The target is the FAD assembly factor SdhE from Alphaproteobacteria: MTQAETQPDAAETRLKRLRFRAWHRGIKEMDIILGSFADKELAGLGADDLDRFEALLEVPDTQLYNWVSGREPVEDAHDHDLFRRICAFEDLSSRI

The starting binder is a nanobody of 119 residues: EVQLVESGGGLVQPGGSLTLSCAASGFIFRYAVMAWYRQAPGKKRELVAGIIGSGGAVYMDSVKGRFTISRDNAKNSVYLQMNSLRAEDTAVYYCATRSIIDDGLKAVWGQGTLVTVSS

The site on SdhE combines helical residues, including Glu29, Ile33, Tyr65, Ser69 and Phe83 to Ala88, with loop residues such as Gly70 to Val74, Asp79, Phe89 and Glu90. Numbering runs sequentially along each chain and follows no antibody scheme. All structures and binding outcomes here are predictions, untested by experiment. Each step edits the best nanobody so far, called the baseline.

I100M, L105N and A107I all lie in CDR3. Ile100 rests on target Tyr65, Ser69 and Arg71, Leu105 meets target Glu29, Tyr65 and Ser69, and Ala107 has no stable partner. What verdict describes the predicted effect on binding?

Decline. The variant finds no reliable pose, perhaps because polar asparagine covers the target's tyrosine ring poorly.

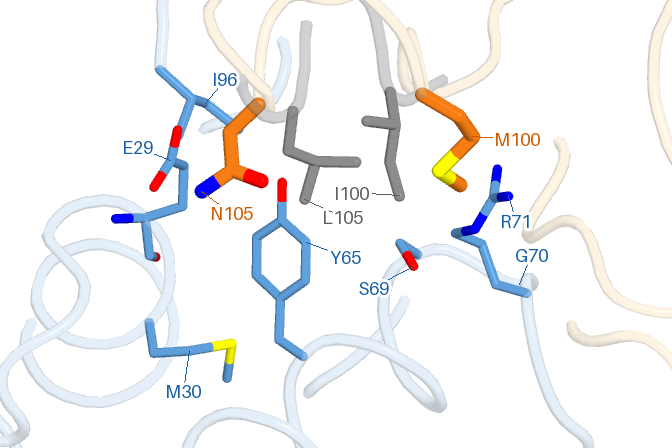
I100M and L105N are overlaid on the baseline pose near target Tyr65 and Ser69, with old side chains gray, new ones orange and target residues blue. Here and below, any dashes link polar atoms that lie close in one sampled model; the text goes by what most predictions agree on, which may be fewer bonds.

R98Y replaces an arginine lying against target Ile33, and L105T shortens the leucine on target Tyr65. Which is predicted to bind more tightly, variant or baseline?

The baseline. The variant's placement is uncertain, though both new side chains may lack the reach of the old.

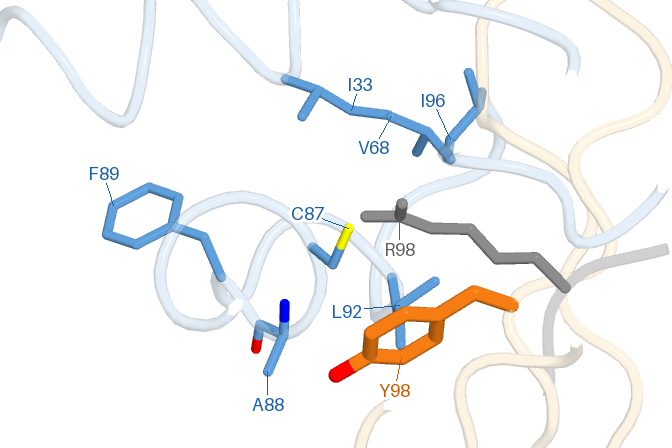
R98Y is overlaid on the baseline pose near target Ile33 and Phe89.

R98N changes the same arginine, while G104E replaces a CDR3 glycine grazing target Glu29 and Tyr65. Does the variant lose predicted affinity?

Yes, and no dependable complex emerges. Removing a positive charge and adding a negative one may suit this partly acidic site poorly.

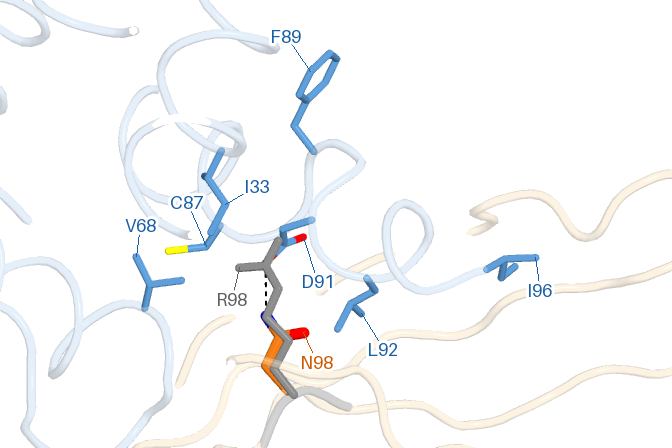
R98N appears near target Ile33 and Cys87.

A96M and A107S change CDR3 alanines without lasting contacts, and I100F replaces the isoleucine on target Tyr65, Ser69 and Arg71. Gain, loss or no real change in modelled binding?

A large gain, and all three edits enter the baseline. Met96 packs against target Ala88, Ser107 hydrogen-bonds to target Glu90, and Phe100 keeps the isoleucine's partners. Binder Ala57 gains a backbone hydrogen bond to target Arg84, while binder Tyr31 leaves target Glu72 and Pro73. Engaging two idle positions may explain the gain, but no edit can be credited alone.

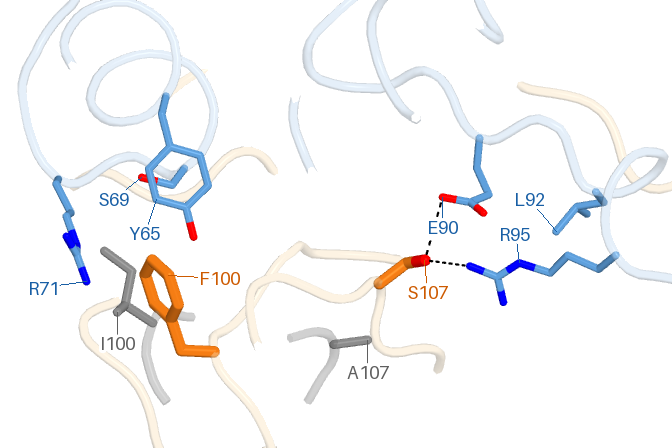
I100F and A107S appear with target Tyr65, Arg71 and Glu90.

Y31T removes a CDR1 ring from target Gly70, and G56H enlarges a CDR2 glycine skimming target Arg84. What is the net effect on predicted binding?

A large loss, with no settled pose. Lost aromatic packing or crowding at the glycine could be responsible.

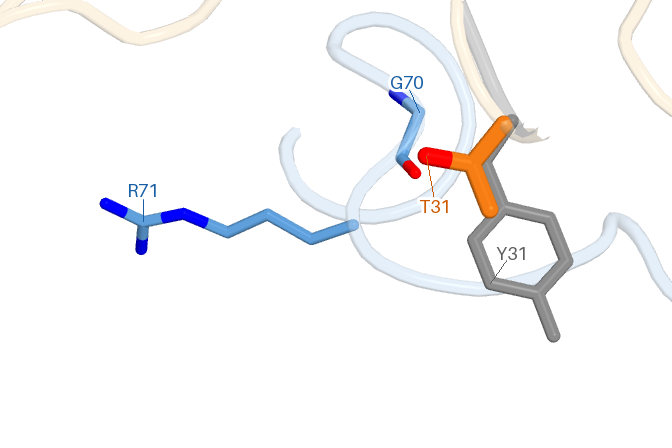
Y31T is overlaid on the baseline pose beside target Gly70 and Arg71.

I52R alters a CDR2 contact with target Phe83, Arg84 and Cys87, A57V the residue bonded to target Arg84, and F100L the ring on target Tyr65. Is this variant expected to bind more tightly?

No, far more weakly, and it cannot be placed reliably. The new arginine may clash in size and charge with target Arg84.

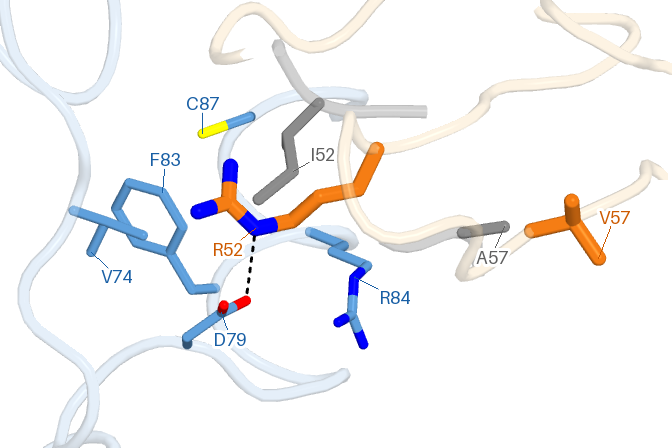
I52R and A57V appear near target Phe83, Arg84 and Cys87.

G56I adds bulk beside target Arg84. R98S removes an arginine that now touches target Ile33, hydrogen-bonds to the backbone of Cys87 and Phe89, and forms a salt bridge with Glu90. What happens to computed binding?

Decline, and a steep one. No convincing pose remains, and serine is probably too short to maintain that network.

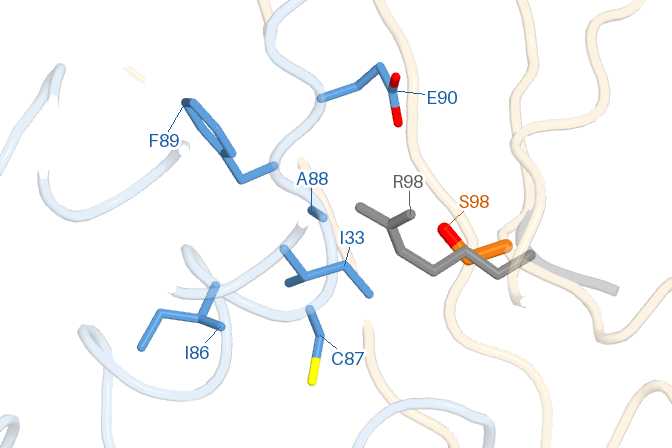
R98S is overlaid on the baseline pose near target Cys87, Phe89 and Glu90.

I52L reshapes the side chain on target Phe83, Arg84 and Cys87, and G104L enlarges the glycine brushing target Glu29. Which has the tighter predicted binding, variant or baseline?

The variant, so both edits carry forward. Leu52 and Leu104 keep their predecessors' partners, and binder Tyr31 slips off target Gly70. These contacts do not explain the gain.

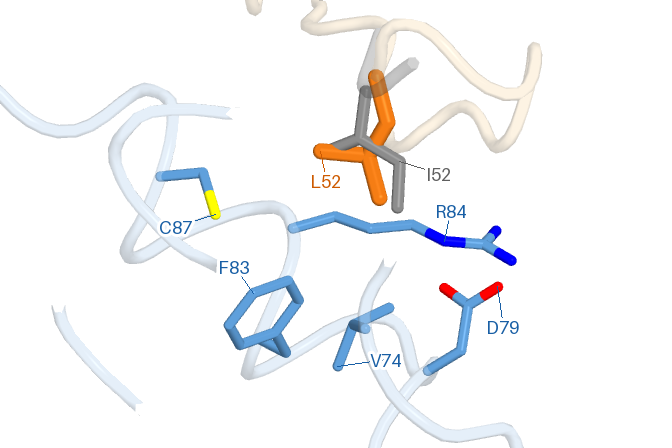
I52L appears against target Phe83, Arg84 and Cys87.

G50R replaces a CDR2 glycine just reaching target Ala88, and L105M replaces the leucine on target Tyr65 and Ser69. Is modelled affinity lost?

Yes, heavily, and the binding geometry becomes uncertain. There may be no room for arginine, or methionine may fit less snugly than leucine.

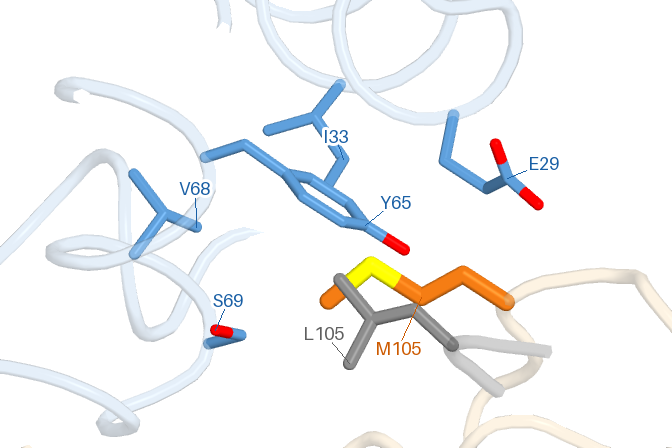
L105M is overlaid on the baseline pose near target Tyr65 and Ser69.

V33I enlarges a CDR1 valine on target Cys87 and Ala88, while L52R puts a charge where leucine meets target Phe83, Arg84 and Cys87. Should we expect a gain, a loss or no change in binding?

A large predicted loss, without a trustworthy pose. Both variants carrying Arg52 fare badly, suggesting that this patch prefers a nonpolar partner.

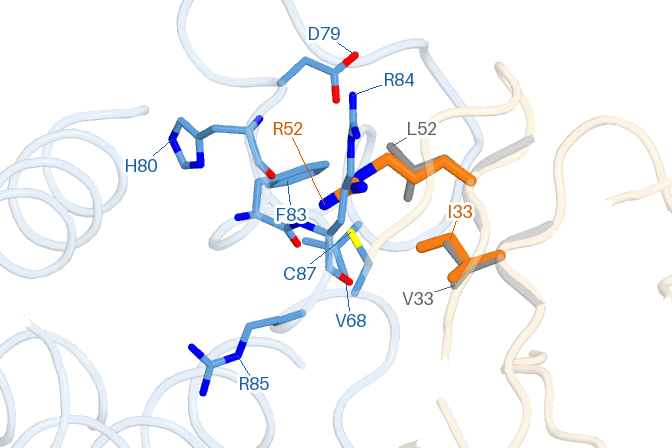
L52R and V33I are overlaid on the baseline pose near target Arg84 and Cys87.

V33F and L52T change those same two neighbours of target Cys87, and F100L replaces the ring on target Tyr65, Ser69 and Arg71. What is the net result for computed binding?

A large loss. Phe33 adds target Arg84 to its contacts, but Thr52 gives up target Phe83 and Cys87, and Leu100 gives up target Ser69. Binder Val58 also leaves target Asp81 and Arg85. Thinner CDR2 packing along this helix probably outweighs the contacts gained elsewhere.

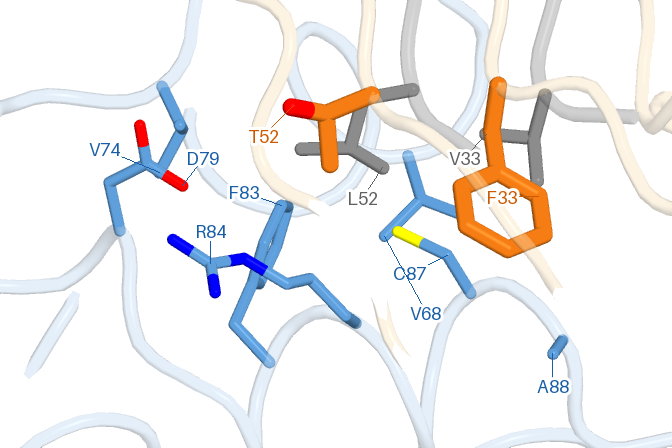
L52T and V33F appear with target Phe83, Arg84 and Cys87.

F100V shrinks the side chain on target Tyr65, Ser69 and Arg71, and S107I removes the hydroxyl bonded to target Glu90. Does predicted binding tighten?

Yes, and both edits join the baseline. Val100 only brushes target Tyr65 and Arg71, while Ile107 lies against target Glu90. Binder Tyr31 regains target Gly70, Glu72 and Pro73, although binder Arg98 loses its salt bridge. The pair may let CDR1 settle back onto the target loop.

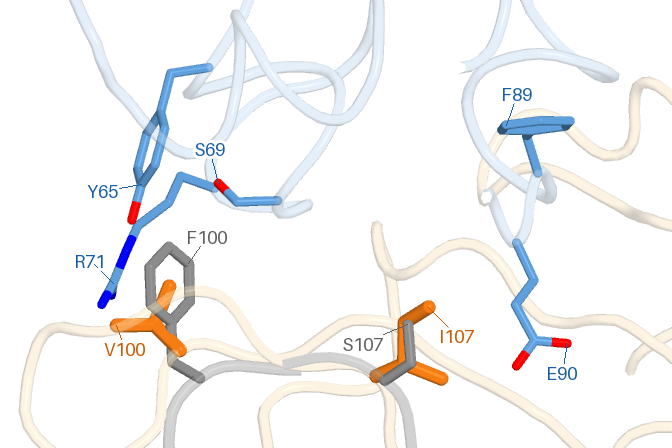
F100V and S107I appear with target Tyr65, Arg71 and Glu90.

A57T changes the residue bonded to target Arg84, and L104G restores glycine near target Glu29. R98L replaces the arginine that touches target Ile33 and bonds to the backbone of Ile86, Cys87 and Phe89. Which word sums up the modelled change in binding?

Decline, by a wide margin. No clear pose is found, plausibly because leucine's side chain cannot donate hydrogen bonds to backbone carbonyls.

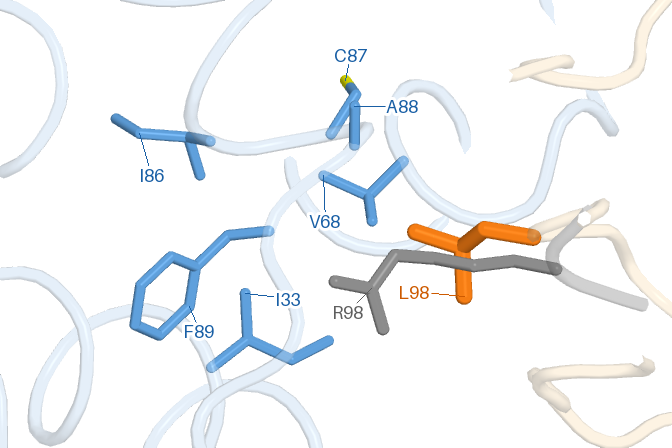
R98L is overlaid on the baseline pose near target Ile86, Cys87 and Phe89.

A32K and G56E put charges at positions lightly touching target Gly70 and Arg84, respectively. L105T trims the leucine on target Glu29, Tyr65 and Ser69. Is the variant or the baseline the tighter predicted binder?

The baseline, by far. The variant has no dependable placement, and either crowding at two small residues or lost leucine packing could be the cause.

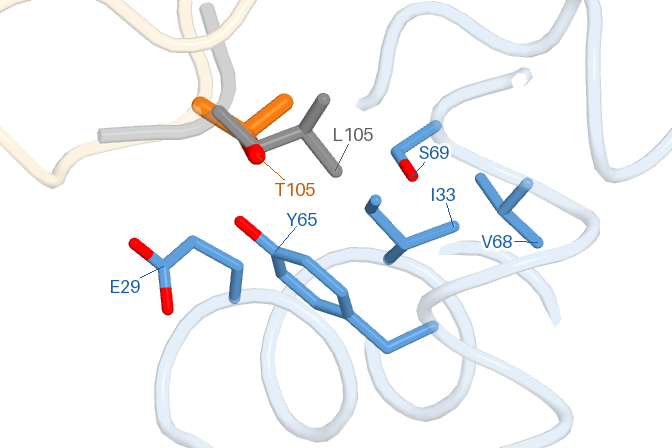
L105T is overlaid on the baseline pose near target Glu29 and Tyr65.

A32T alters the CDR1 alanine beside target Gly70, and L105F puts a ring in place of the leucine on target Glu29, Tyr65 and Ser69. Does computed affinity fall?

Yes, sharply. Phe105 adds target Ile33 and Val68 to its partners, but Thr32 makes no stable contact. Binder Tyr31 leaves target Glu72 and Pro73, and binder Tyr37 stops packing against target Glu90. Extra bulk may shift the nanobody at the expense of other contacts.

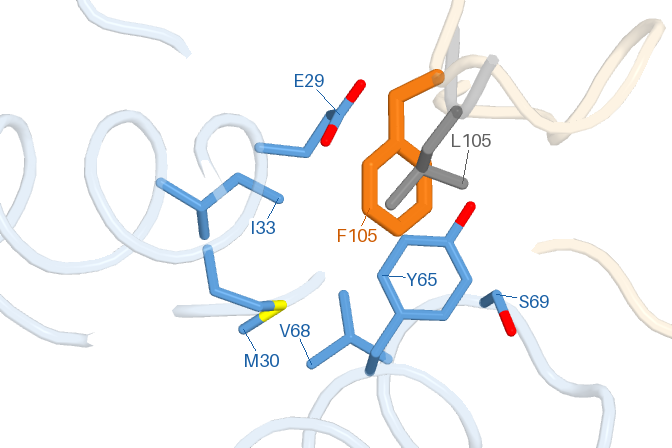
L105F appears among target Ile33, Tyr65 and Val68.

G56W and R98W put tryptophans in place of the glycine near target Arg84 and the arginine bonded to the target backbone around Cys87. Is the prediction for binding a gain, a loss or no change?

A large loss, leaving no credible pose. The rings may be too bulky, and tryptophan cannot reproduce arginine's spread of hydrogen bonds.

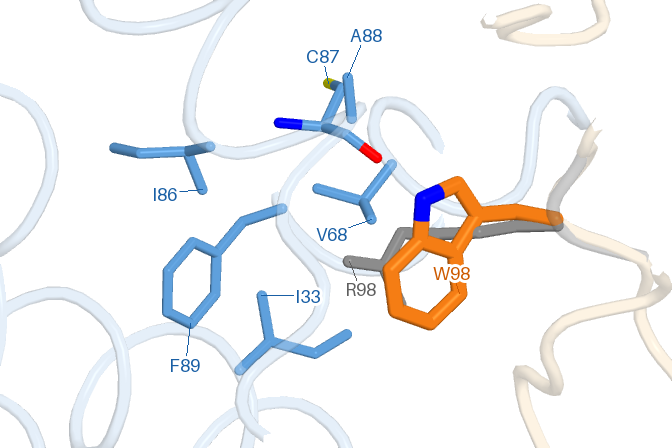
R98W is overlaid on the baseline pose near target Ile33 and Cys87.

The best design overall carries I52L, A96M, I100V, G104L and A107I relative to the start, and its predicted binding is far stronger: EVQLVESGGGLVQPGGSLTLSCAASGFIFRYAVMAWYRQAPGKKRELVAGILGSGGAVYMDSVKGRFTISRDNAKNSVYLQMNSLRAEDTAVYYCMTRSVIDDLLKIVWGQGTLVTVSS

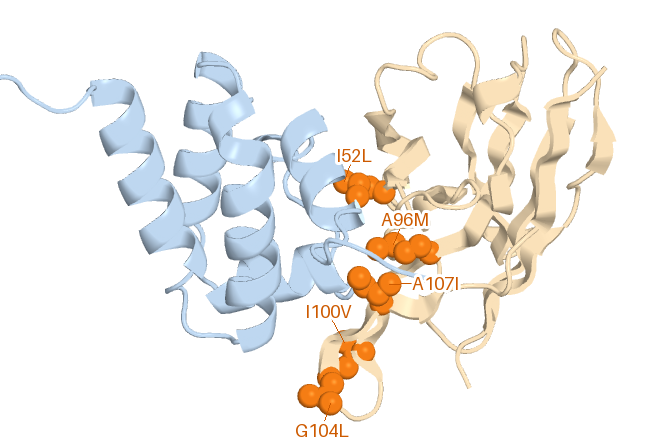
The final complex shows the target in pale blue and the binder in pale orange, with side chains that differ from the start as orange spheres.

What does SdhE want from a binder?

The predictions favor binder Arg98, lying on target Ile33 and bonding to the backbone of Ile86, Cys87 and Phe89. They also favor moderate nonpolar side chains along the target helix from Asp81 to Ala88, supplied by binder Val33, Leu47, Leu52, Val58 and Met96. Binder Leu105 covers target Tyr65 and Ser69, binder Tyr31 lies on the target's Gly70 loop, and binder Ile107 and Trp109 meet target Glu90. Binder Tyr37, Ser54 and Ala57 add hydrogen bonds. Position 100 can be as small as valine, at least alongside Ile107.

In the binder, the predictions disfavor replacing Arg98 or Leu105, putting arginine or threonine at position 52, and enlarging Ala32, Val33, Gly50 or Gly56. Because every step combines edits, these preferences are inferences, strongest where several different replacements fare alike.